Student: What is the target, and where is the site?

Tutor: It is a Roadblock/LAMTOR2 domain-containing protein, possibly just one domain of it. The site combines a loop with neighbouring strands and helices.

Student: The target sequence is: MADLNSSCAELVGNVNDALGAAVVDLSSGLLLAAHHTVPYFTQSYLDAVAAAAVDMFRGKTITTVEQLLANQRGTAVQNSIKEVQMSTEHTYHFMSVIPGKENCLLVLITGRKANLGMGWSSLRTALPNVASMCP

Our starting nanobody is: QVQLQESGGGLVEAGGSLRLSCLGSGLDFPNIRMGWFRQAPGKEREFVASISASGDRTNYADSVKGRFTISRDNAKNTVYLQMSSLKPEDTAVYYCAGNDRQGSAVWGQGTQVTVSS

Numbering is sequential along each chain, with no antibody scheme. How firm is the evidence?

Tutor: All structures and binding outcomes here are predictions, with no measured affinities behind them. The starting nanobody has no reliably modelled placement on the target.

Student: The first trial is R33S in the binder's CDR1, so the arginine has no known partners. Would that make a stronger or a weaker candidate?

Tutor: Weaker, the prediction suggests. The placement stays uncertain, so contacts cannot explain why. We keep R33.

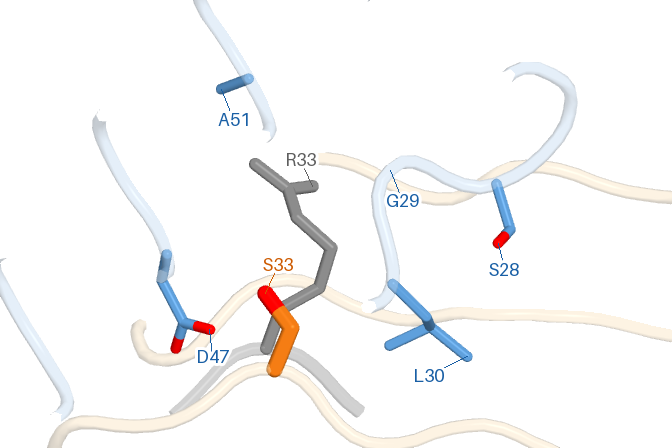
R33S near target L30 and D47, with the old side chain gray, the new one orange and target residues blue. Throughout, dashed lines are the polar contacts of just the one model drawn; the discussion ignores those that don't recur across predictions.

Student: A105 in CDR3 has no dependable contacts either. With A105V, would binding suffer?

Tutor: No, predicted binding improves, giving a new running best. Valine rests against target L32, and its larger nonpolar surface probably helps anchor the loop.

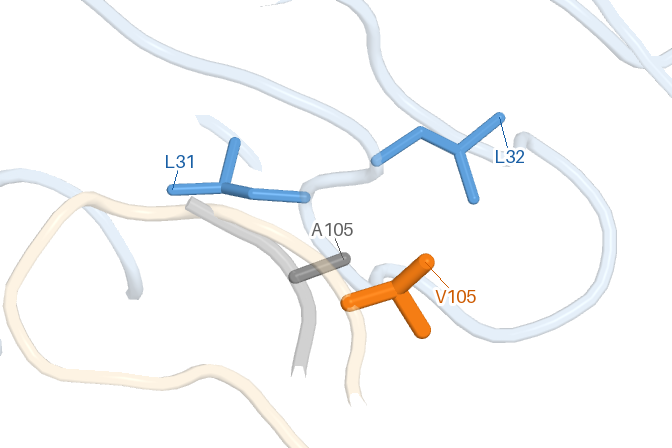
A105V beside target L31 and L32.

Student: G103, also in CDR3, only grazes target L31, A33 and A34. Is the binder worse after G103L?

Tutor: No, it is predicted to bind better, and we keep the mutation. Leucine lies against target A34 and Q43, while the binder's Q102 backbone gains a hydrogen bond to target N5. The extra packing may suit the loop in this particular design.

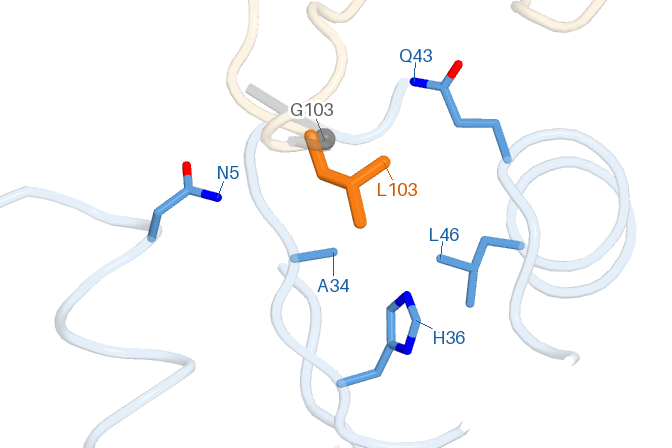
G103L near target A34 and Q43.

Student: Besides that Q102 bond, V105 both packs against target L32 and shares a backbone hydrogen bond with it. Assume Q102N/V105T. Is binding predicted to drop?

Tutor: Yes, sharply, and the placement becomes unreliable. Threonine puts a hydroxyl at a nonpolar contact, and asparagine shortens the side chain at 102. Either could be responsible.

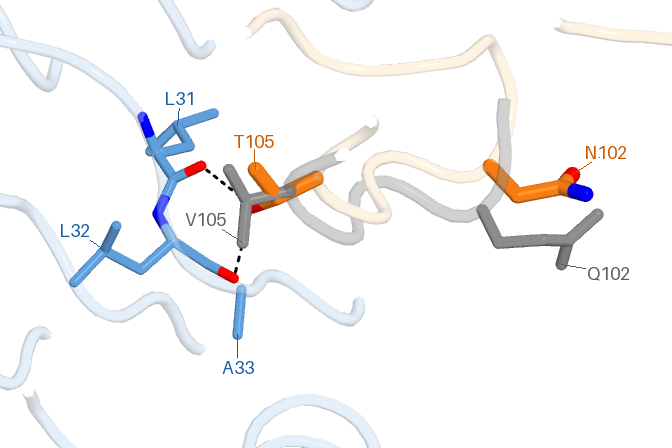
Q102N/V105T with target L31, L32 and A33.

Student: I32 in CDR1 leans on target Q43. Would I32L be a stronger or a weaker candidate?

Tutor: Weaker, by prediction. Leucine still meets Q43, but the binder's N99 stops packing against target L31. The different branching may disturb neighbouring CDR3.

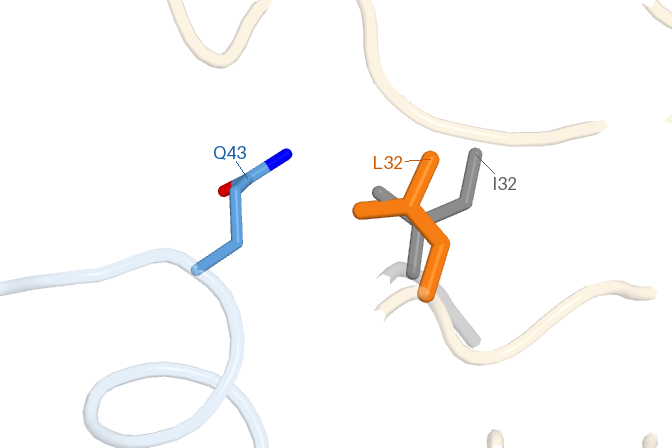
I32L beside target Q43.

Student: In the running best, R33 touches target G29, L30 and D47, forming a salt bridge with D47. With R33I, would binding suffer?

Tutor: No, it is expected to hold about steady, and R33 stays. Isoleucine touches only D47. Binder N99 trades its packing on target L31 for packing and a hydrogen bond with Q43, while D100 loses its backbone bond to Q43. These shifts may balance out, so the salt bridge looks dispensable here.

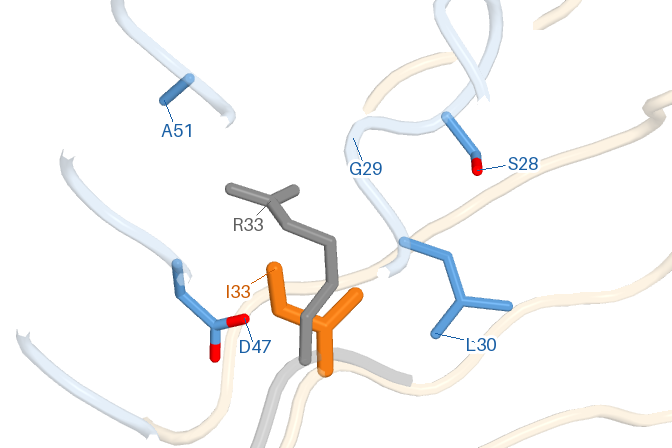
R33I near target G29, L30 and D47.

Student: L103 sits against target A34 and Q43. Is L103E worse than the running best?

Tutor: Yes, its modelled binding is worse. Glutamate contacts target A34 and L46 and hydrogen-bonds to H36. That bond perhaps cannot repay the cost of bringing a charge among nonpolar side chains.

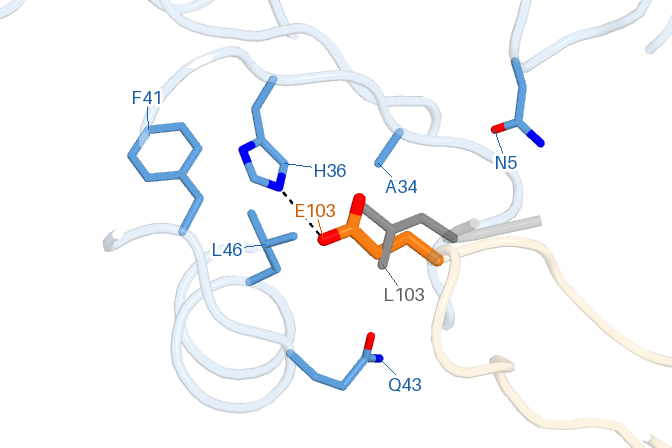
L103E with target A34, H36 and L46.

Student: Q102 bonds to target N5 through its backbone. Assume Q102F. Is binding predicted to drop?

Tutor: Yes, a long way, with no trustworthy placement left. A backbone bond alone doesn't explain that. Possibly the aromatic ring favors a different loop shape.

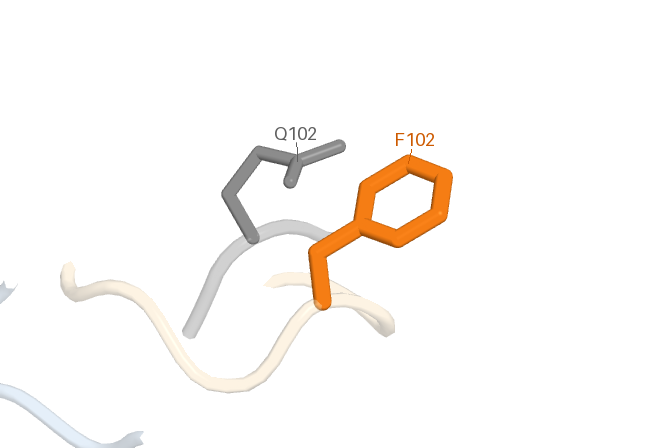
Q102F, with no target residue close enough to be drawn.

Student: N31 in CDR1 brushes target Q43 and S44, and S104 in CDR3 hydrogen-bonds to target N5. Would N31L/S104L be stronger or weaker?

Tutor: Much weaker, it is predicted, and the pose becomes uncertain. Leucine cannot replace serine's side-chain hydrogen bonding, but both mutations put grease near polar partners, so neither can be singled out.

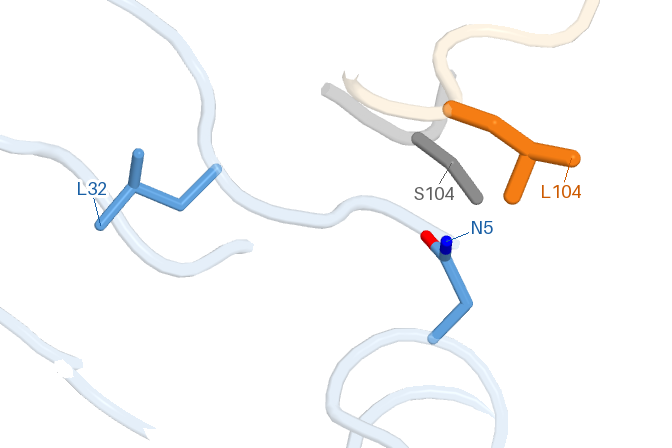
S104L near target N5 and L32.

Student: With N31D/L103G, we change that same lightly touching N31, along with the leucine on target A34 and Q43. Would binding suffer?

Tutor: Yes, heavily in the prediction, which no longer settles on a pose. The pair adds a negative charge and removes a packing side chain, and this trial cannot separate their effects.

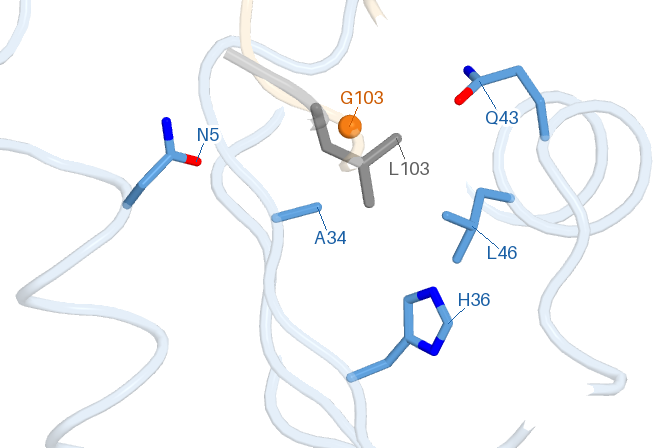
L103G near target A34 and Q43.

Student: D100 in CDR3 has a backbone hydrogen bond to target Q43. Is the binder worse after D100Q?

Tutor: Yes, computed binding is far worse, without a dependable placement. R33I lost that bond at little apparent cost, so the short aspartate may matter more for shaping the loop.

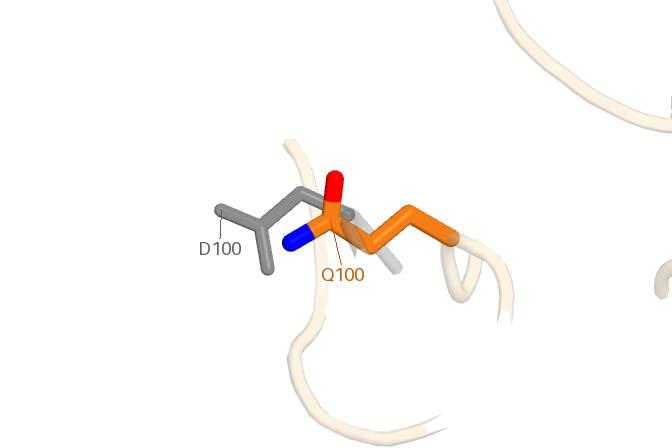
D100Q, with no target residue near enough to be drawn.

Student: I32 rests on target Q43, and N59 in CDR2 hydrogen-bonds to the backbone of target S27. Assume I32S/N59P. Is binding predicted to drop?

Tutor: No, it is predicted to rise, and this becomes the running best. Serine hydrogen-bonds to Q43, while proline makes no lasting target contact. Binder R57 gains a salt bridge with target D55, and D100 loses its bond to Q43. A small polar partner may suit Q43, and proline may stiffen CDR2, but the credit belongs to the pair.

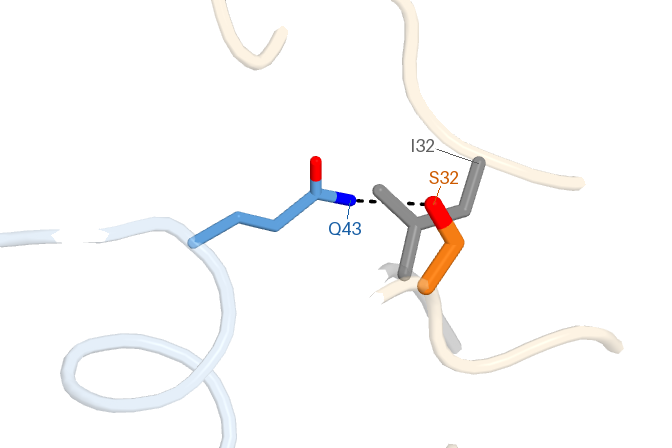
I32S beside target Q43.

Student: N99 in CDR3 packs against target L31 and hydrogen-bonds to its backbone. Would N99I be stronger or weaker?

Tutor: Far weaker, according to the prediction, with the placement in doubt. Isoleucine offers packing but no side-chain hydrogen bond, so it may leave that target backbone without a partner.

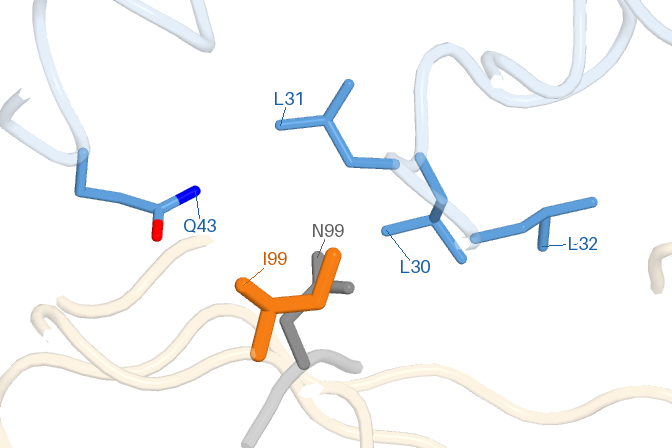
N99I among target L30, L31, L32 and Q43.

Student: A97, at the base of CDR3, just skims target L30, and D100 now has no consistent target contact. With A97P/D100E, would binding suffer?

Tutor: Yes, predicted binding falls steeply, and no convincing pose remains. Proline could distort the loop's base, and glutamate lengthens position 100 as glutamine did. Either might upset CDR3.

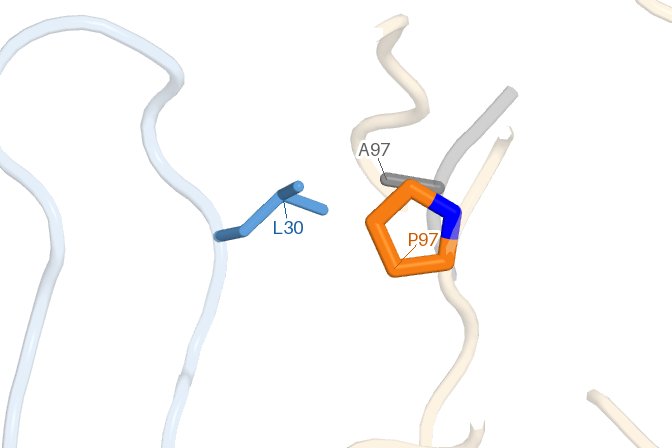
A97P beside target L30.

Student: L103 still packs against target A34 and Q43. Is L103G alone worse than the running best?

Tutor: No, it is predicted to bind better, and we keep it. Glycine only skirts target L31, A33 and A34. The backbone bonds from binder Q102 to N5 and V105 to L32 disappear, while the backbones of binder N31 and N99 gain bonds to Q43. With I32S/N59P present, flexibility may help the loops settle around Q43. The earlier N31D/L103G result could therefore reflect N31D, the different background, or both.

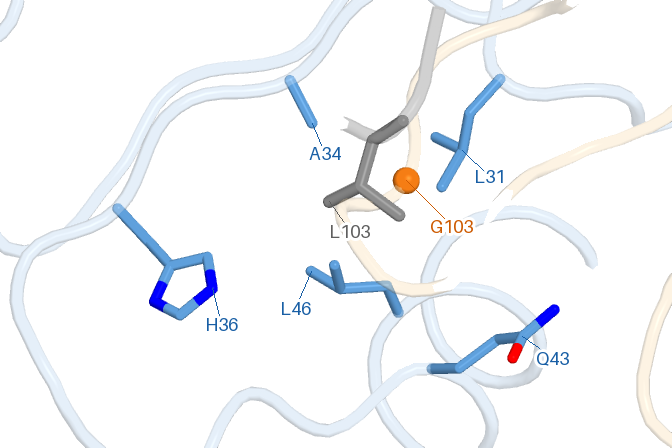
L103G near target L31, A34 and Q43.

Student: Which design is best overall?

Tutor: That one, carrying I32S/N59P/A105V, with position 103 back to glycine. It is predicted to bind far better than the start, with a confidently modelled interface.

Its sequence is: QVQLQESGGGLVEAGGSLRLSCLGSGLDFPNSRMGWFRQAPGKEREFVASISASGDRTPYADSVKGRFTISRDNAKNTVYLQMSSLKPEDTAVYYCAGNDRQGSVVWGQGTQVTVSS

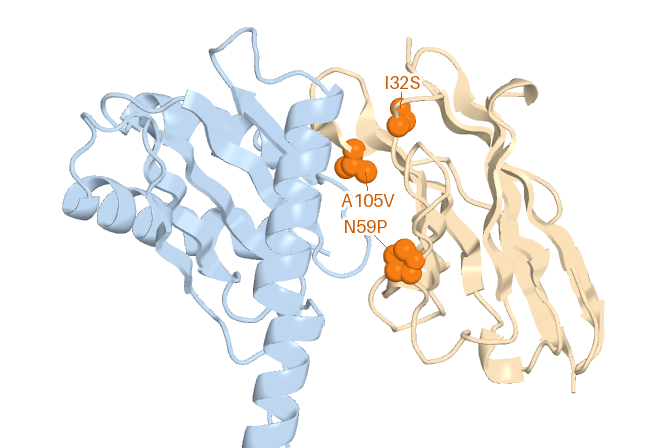
The final complex, with the target pale blue, the binder pale orange and side chains that differ from the start as orange spheres.

Student: What does this target want from a binder?

Tutor: The predictions favor nonpolar cover for its exposed leucines: valine at binder position 105 against L32, and framework F37 against L30. Framework F47 lies on target S27 and S28, while binder S50 bonds to the S28 backbone.

Around that patch, they favor compact polar residues. Binder N99 bonds to the target L31 backbone, S104 to N5, and S32 joins the backbones of N31 and N99 in engaging Q43. Binder R33 and R57 pair with target D47 and D55, although isoleucine does about as well at 33.

They disfavor serine at binder position 33, leucine at 32, isoleucine at 99, a longer replacement for D100, phenylalanine at 102 and glutamate at 103. Otherwise, position 103 depends on its surroundings: leucine is favored before I32S/N59P, and glycine afterwards.